# Tuning a nanobody against a bacterial MmcQ-like protein

The target, an MmcQ-like protein from bacteria: MNPNTTLHKYLINLPAALLDYPFGDDIHVYKVEGKVFAIYFEDAKSKRLNLKCDPVLAEQLRMVFSEVTPGYHMNKKHWNTVDLTGNLPQSEVFKQIDHSYALIVKKLPKAVKQRLRIQHEGLAWLS

The starting nanobody, numbered sequentially along its chain: QVQLVETGGGLVQPGGSLRLSCTASGFPISDVMMNWVRQAPGKGLEWLSGISGRSGSTYYADSVKGRFTISRDNAKNTLYLQMNSLQPDDTAVYFCAKSSYEVDDDRLKVSFDIWGQGTQVTVSS

Predicted complex (target, then binder):
């Protein structure tokens, strides 16, 4: 993924987000405090994003959007794969990114969440 | 049917060169990270090199950097390892392997899910 894309900028600008390349530059793993909240990958036919999702919401999103399917290489109850090459609006993609990020941050230890909130004023709105 | 088959191993004198090939069936190597791994007699597995699927970026372990070159031919679905300046401690079975990952809750687990049978490289001393 081009590092200047709107999608990359959205992901990396989430508070304390870090990008990792465990399989070279084809698979972009976005983490907060060492925990995965997004995985971007593409092949010749598609651009896809794995995102964590509340299980009930995940099922609902799969019913509503043909671009949303059970998580590829992920726990299928808690993760969706979003096909970015379809007609899903960018605002819906960002909403699902925010949801994934919030789920990961909420499960961090209390001391870690408090430190992040002090260092990153924007995290207050996610709790 | 998913398969990886290595060829090109053999006996070589110290300082010599060999080129290994790995032909993949059942998936395009251009979609995944492909790797070379070796196992010397009585030792564990050692990762040597990898090539990313889409971009073709290459990565090397320090032990082989400058001597080994990974490459591929996507049209032939074949991965290569050019090995130069071979020494006796390069003697091993050489495998190609496909990277895979899984995320359990929020933890990334990395593994090789498909392996070839391996090809023997022997550097005589």
């Amino acid at each position: 993924m081009n590092p200047n894309t709107t999608l990359h900028k959205y992901l990396i600008n989430l508070p304390a987000a870090l990008l990792d390349y465990p399989f070279g530059d084809d698979i972009h793993v976005y983490k907060v405090e060492g925990k995965v909240f997004a995985i971007y990958f593409e092949d010749a036919k598609s651009k896809r994003l794995n995102l964590k999702c509340d299980p009930v919401l995940a099922e609902q999103l799969r019913m509503v959007f043909s671009e949303v399917t059970p998580g590829y290489h992920m726990n299928k109850k808690h993760w969706n794969t979003v096909d970015l090459t379809g007609n899903l609006p960018q605002s819906e993609v960002f909403k699902q990114i925010d949801h994934s990020y919030a789920l990961i941050v909420k499960k961090l230890p209390k001391a870690v969440k408090q430190r992040l909130r002090i260092q990153h004023e924007g995290l207050a709105w996610l709790s | 049917q998913v398969q990886l088959v290595e060829t090109g191993g053999g006996l070589v004198q110290p300082g010599g060169s060999l080129r290994l090939s790995c032909t993949a069936s059942g998936f395009p190597i251009s979609d995944v990270m492909m790797n070379w791994v070796r196992q010397a007699p009585g030792k564990g597995l050692e990762w040597l090199s990898g090539i990313s699927g889409r971009s073709g970026s290459t990565y090397y372990a320090d032990s082989v950097k400058g001597r080994f070159t990974i490459s591929r031919d996507n049209a032939k679905n074949t991965l290569y390892l050019q090995m130069n300046s071979l020494q006796p401690d390069d003697t091993a079975v050489y495998f190609c392997a496909k990277s895979s990952y899984e995320v359990d809750d929020d933890r990334l687990k990395v593994s090789f899910d498909i392996w070839g049978q391996g090809t023997q490289v022997t550097v005589s001393s």

All structures and binding outcomes here are computed predictions, not laboratory measurements.

## p.Val110Tyr

What happens when tyrosine replaces Val110 in the nanobody's CDR3?

Predicted affinity falls. Valine rests against target Phe23, whereas the mutant cannot be placed reliably on the target. The larger side chain may fit poorly, and the starting design remains the current lead.

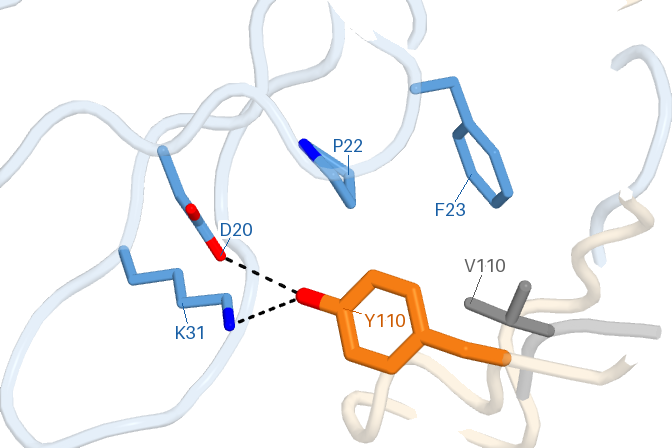
The p.Val110Tyr site, with the old side chain in gray, the new one in orange, and target Asp20, Pro22, Phe23 and Lys31 in blue. The close-ups each come from a single predicted structure, whose polar contacts are dashed; the text follows the consensus of the predictions, so the two can differ.

## p.Arg54His

How does histidine compare with arginine at position 54 of CDR2?

The mutant is predicted to bind far more tightly and becomes the current lead. His54 gives up arginine's salt bridge to target Glu42 but keeps the backbone hydrogen bond to Asp26, and its packing extends from Glu42 to Asp43 and Ala44. A ring lying along this stretch may suit it better than a long, flexible cation.

Elsewhere, binder Asp105 gains bonds to target Lys35, while binder Tyr101 and Val103 lose their hydrogen bonds to target His73.

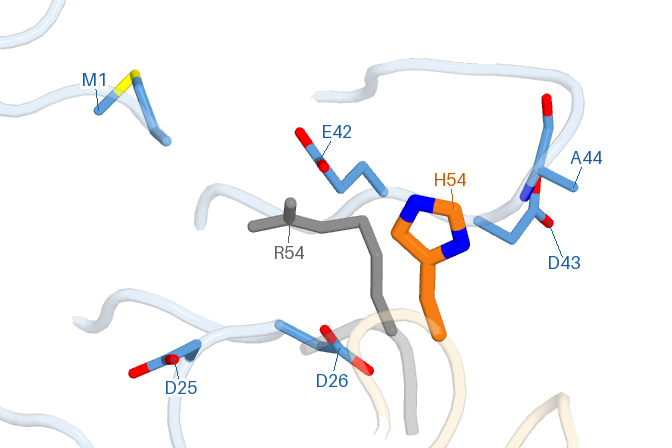
The p.Arg54His change beside target Asp26, Glu42, Asp43 and Ala44.

## p.Gly53Lys

What follows if the neighboring CDR2 residue, Gly53, becomes lysine?

The modelled interaction gets much weaker, so the change is dropped. Lys53 retains the backbone hydrogen bond to target Asp26, packs against that residue and bonds to the backbone of Glu42. However, binder His54 loses its packing against target Asp43 and Ala44, and binder Ser55 loses a backbone bond to Asp26. In this version of the loop, lysine may gain its contacts at its neighbors' expense.

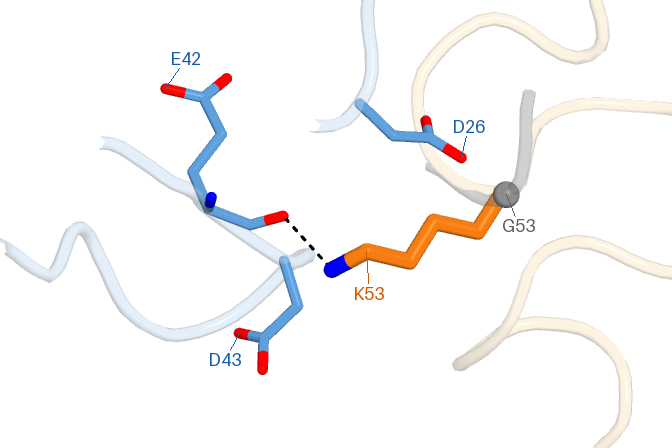
The p.Gly53Lys change with target Asp26, Glu42 and Asp43.

## p.Ser52Lys/p.Asp106Asn

How does the nanobody fare with lysine at 52 in CDR2 and asparagine at 106 in CDR3?

It underperforms badly in silico. In the current lead, Ser52 only grazes the target loop from Phe23 to Asp26. Binder Asp106 does more, forming a salt bridge with target Lys52, pairing backbones with Val36 and packing against Lys35 and Ile104. The mutant has no dependable bound model, so crowding at 52 and the lost charge at 106 both remain possible causes.

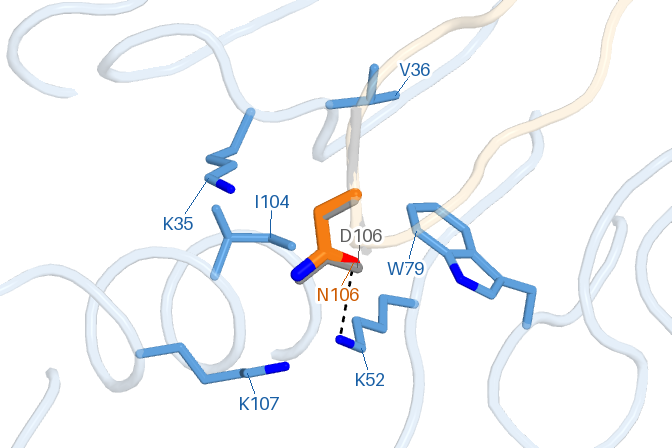
The p.Asp106Asn change among target Lys35, Val36, Lys52 and Ile104.

## p.His54Tyr/p.Ser57Glu

What do tyrosine at 54 and glutamate at 57 do together in CDR2?

Predicted affinity is about the same, and the current lead stays. Tyr54 reproduces histidine's contacts with target Asp26 and Glu42 through Ala44, suggesting that either ring serves. Glu57 replaces a hydrogen bond to target Asp25 with a negative charge near that acid. Any repulsion may be offset by new contacts, including a salt bridge from binder Asp105 to target Lys107.

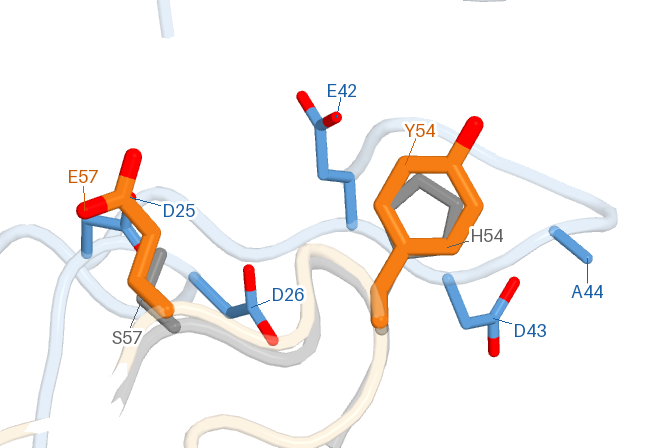
The p.His54Tyr/p.Ser57Glu pair near target Asp25, Asp26 and Glu42 through Ala44.

## p.Met33Phe/p.Asp104Ile

What is the effect of phenylalanine at 33 in CDR1 with isoleucine at 104 in CDR3?

Predicted affinity rises, and both changes enter the current lead. Like methionine, Phe33 lies against target Phe23, now offering one aromatic ring to another. Binder position 104 has no lasting target contact before or after, but nearby Tyr101 and Val103 recover their hydrogen bonds to target His73. Better ring packing or an indirect effect on CDR3 could be responsible, and the pair does not separate them.

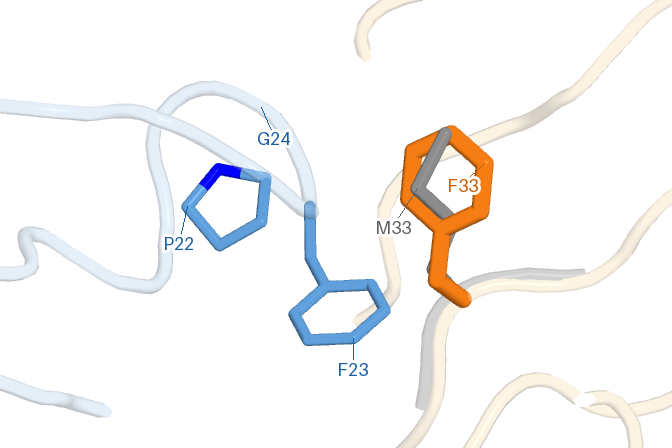
The p.Met33Phe change next to target Pro22, Phe23 and Gly24.

## p.Arg107Thr

Does it matter if Arg107 in CDR3 becomes threonine?

The modelled interaction is essentially unchanged, so arginine stays. Arg107 bonds to the backbone of target Gly34 but brings a positive charge close to Lys35. Threonine removes that charge and hydrogen-bonds to Lys35 instead, apparently an even trade.

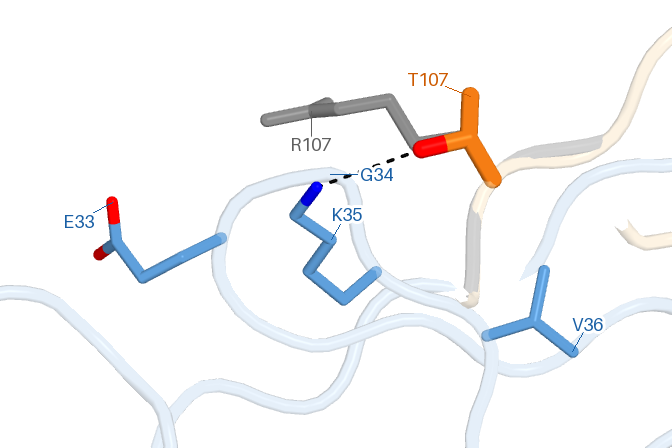
The p.Arg107Thr change alongside target Glu33, Gly34, Lys35 and Val36.

## p.Tyr101Asn

How does asparagine perform in place of Tyr101 in CDR3?

This change is expected to reduce affinity sharply and is not kept. Tyrosine spans target Phe23, Ile27, Ile39 and His73, with a backbone hydrogen bond to His73. Asparagine reaches only Phe23, and binder Val103 also loses its backbone pairing with His73. A small polar amide probably cannot cover this largely hydrophobic surface.

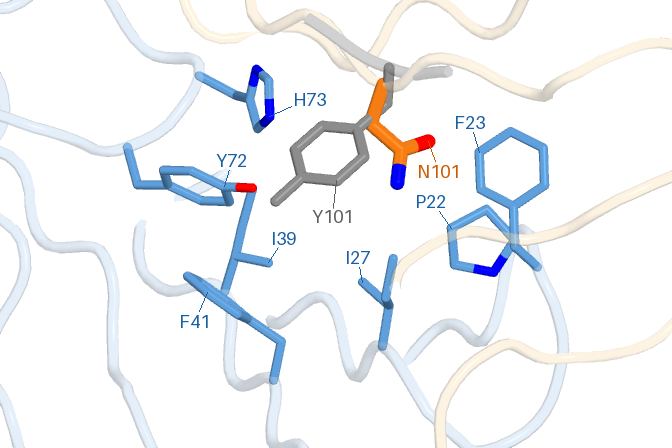
The p.Tyr101Asn change amid target Phe23, Ile27, Ile39 and His73.

## p.His54Lys/p.Val103Thr

What results from lysine at 54 in CDR2 and threonine at 103 in CDR3?

The mutant is predicted to bind more weakly than the current lead. Lys54 resembles the original arginine, forming a salt bridge with target Glu42 while missing Asp43 and Ala44. Thr103, similar in size to valine but more polar, still meets target Met74 yet loses Trp79 and the backbone bond to His73. Either loss of packing could contribute.

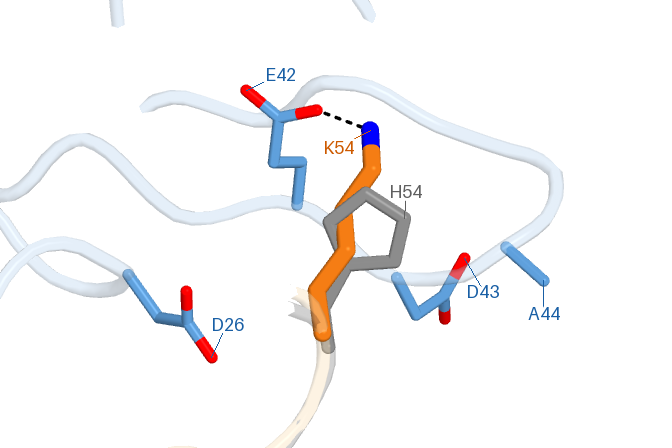
The p.His54Lys change facing target Asp26, Glu42, Asp43 and Ala44.

## p.His54Tyr/p.Glu102Arg

What if tyrosine at 54 accompanies a charge reversal at 102 in CDR3?

In silico, the mutant performs about as well as the current lead, which is retained. Tyr54 again covers target Glu42 through Ala44, though without histidine's hydrogen bond to the Ala44 backbone. Binder Glu102 only brushes target His73, and Arg102 finds no stable partner, so charge there seems to matter little.

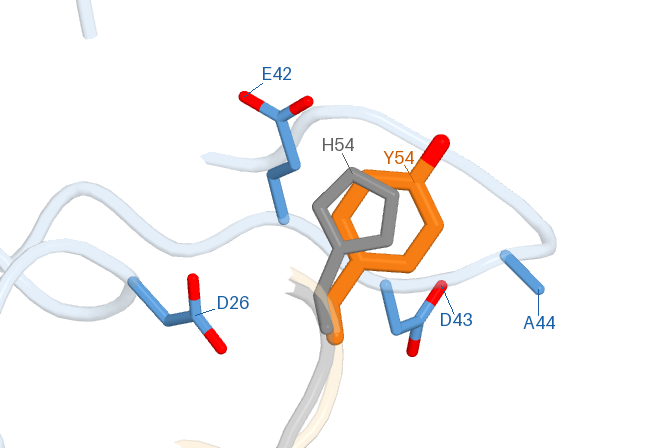
The p.His54Tyr change with target Asp26, Glu42, Asp43 and Ala44.

## p.Ser100Met/p.Val110Tyr

How does CDR3 respond to methionine at 100 together with tyrosine at 110?

The modelled interaction gets weaker, and neither change is kept. Ser100 skims target Phe23 and His73, while Met100 skims only Phe23. Tyr110 touches Phe23 as valine does, so the added bulk finds no new partner. Binder Tyr101 and Val103 also lose their bonds to target His73, perhaps because the larger residues shift the loop.

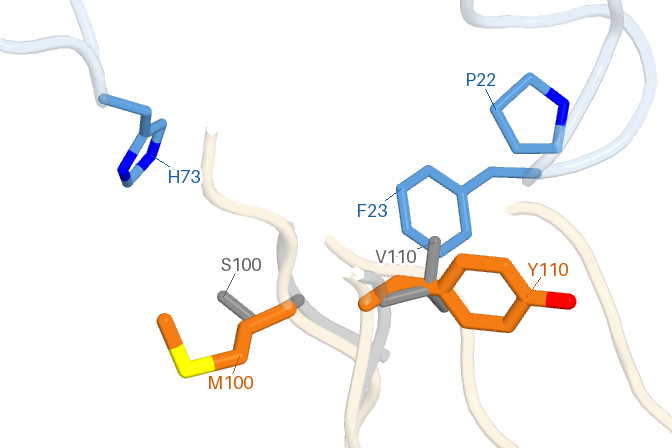
The p.Ser100Met/p.Val110Tyr pair around target Pro22, Phe23 and His73.

## p.Phe33Val/p.Arg107Asp

What comes of valine at 33 in CDR1 and aspartate at 107 in CDR3?

Predicted affinity falls, leaving the current lead in place. Asp107 gives up the bond to target Gly34 but replaces like-charge proximity to Lys35 with a salt bridge, which looks favorable. Val33 still meets target Phe23, with a smaller side chain. Losing the ring is a plausible cause, though the contacts alone do not establish it.

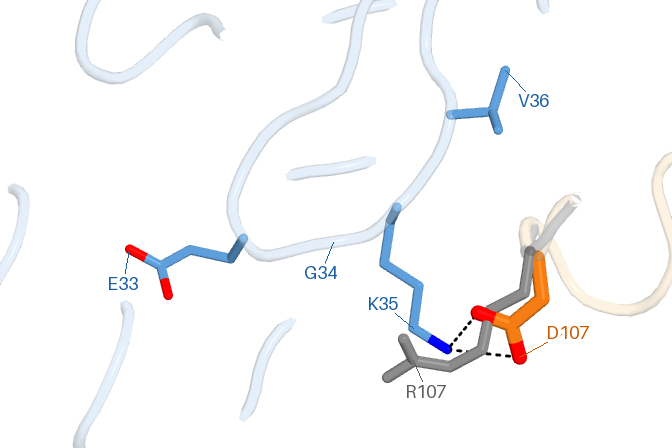
The p.Arg107Asp change beside target Glu33, Gly34, Lys35 and Val36.

## p.Phe33Leu/p.Tyr59Lys

How do leucine at 33 in CDR1 and lysine at 59 in CDR2 compare with the residues they replace?

The pair is expected to reduce affinity greatly and is discarded. Leu33 keeps contact with target Phe23, but Lys59 abandons tyrosine's packing against target Gly24 and only just reaches Tyr21. Glycine leaves the backbone exposed, which probably suits a flat ring better than a charged chain. With both rings removed at once, neither change can take all the blame.

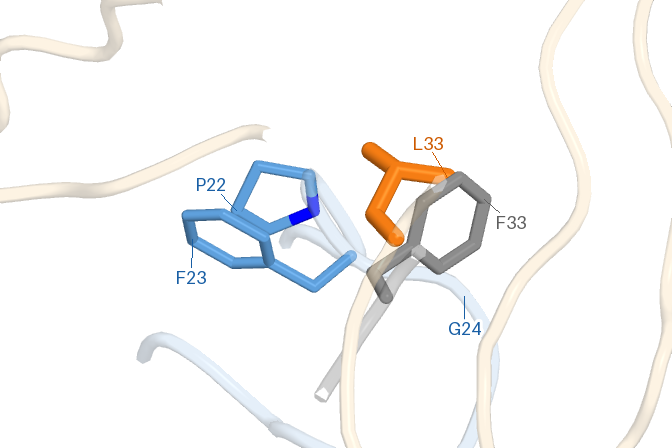
The p.Phe33Leu change near target Pro22, Phe23 and Gly24.

## p.Gly53Lys/p.Ser57Gly

What happens in CDR2 when lysine at 53 comes with glycine at 57?

The mutant outperforms the current lead in silico and replaces it. Lys53 again keeps the backbone bond to target Asp26, adding packing there and a bond to the Glu42 backbone. Gly57 gives up serine's hydrogen bond to target Asp25. Binder Ser55 and His54 also lose hydrogen bonds, to target Asp26 and Ala44 respectively.

Since the same lysine contacts accompany a steep predicted loss in the earlier mutant, context seems decisive. Glycine may let the loop adjust, but binder Phe33 and Ile104 are now present too, so its role is not isolated.

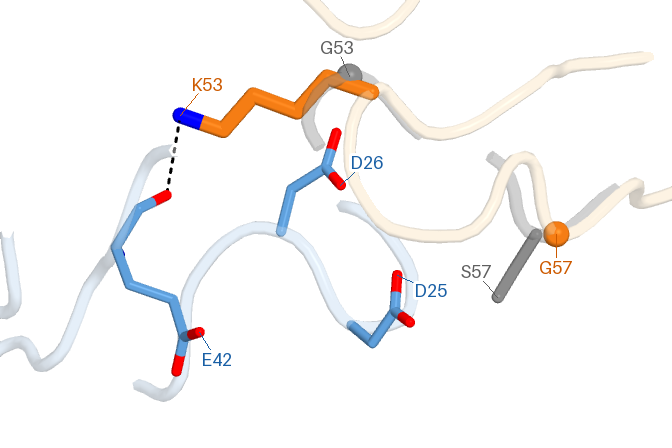
The p.Gly53Lys/p.Ser57Gly pair with target Asp25, Asp26 and Glu42.

## p.Ser55Asp/p.Tyr59Ala

What do aspartate at 55 and alanine at 59 do to this CDR2?

The mutant is predicted to bind far more weakly, and the current lead stands. Ser55 has no persistent target contact beforehand, while Tyr59 covers target Gly24. No trustworthy complex emerges to explain the result, but alanine removes the ring, and aspartate may be repelled by target Asp25 and Asp26.

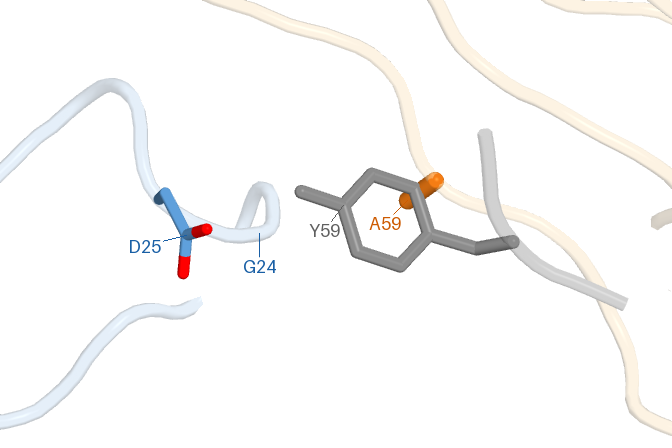
The p.Tyr59Ala change beside target Gly24 and Asp25.

## p.Met33Phe/p.Gly53Lys/p.Arg54His/p.Ser57Gly/p.Asp104Ile

The best design overall carries these changes: QVQLVETGGGLVQPGGSLRLSCTASGFPISDVFMNWVRQAPGKGLEWLSGISKHSGGTYYADSVKGRFTISRDNAKNTLYLQMNSLQPDDTAVYFCAKSSYEVIDDRLKVSFDIWGQGTQVTVSS

It is predicted to bind far more tightly than the starting nanobody, with moderate confidence in the modelled interface.

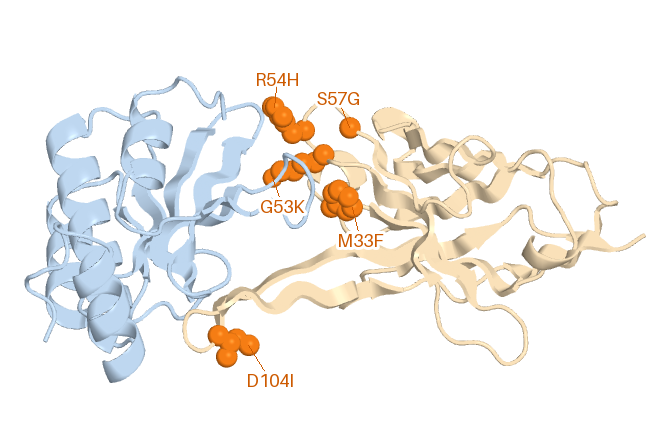
The whole final complex, with the target in pale blue, the binder in pale orange and the side chains that differ from the start as orange spheres.

The predictions favor a binder that surrounds target Phe23, here with Phe33, Ser99, Tyr101 and Val110, while binder Tyr59 and Leu108 cover the flanking target residues Gly24 and Pro22. The case for a large aromatic side chain is clearest at 101; support for rings at 33 and 59 comes from paired changes. In CDR3, the models also lean toward nonpolar Val103 against target Met74 and Trp79, and acidic Asp106 against target Lys52.

In CDR2, they favor histidine or tyrosine at 54, and favor lysine at 53 only in the design that also has Gly57, Phe33 and Ile104. Binder positions 102 and 107 appear more tolerant. The predictions argue against tyrosine at 110, against stripping rings from the patch around target Phe23, and against trading the ring at 54 for a long cation, even one that forms a salt bridge.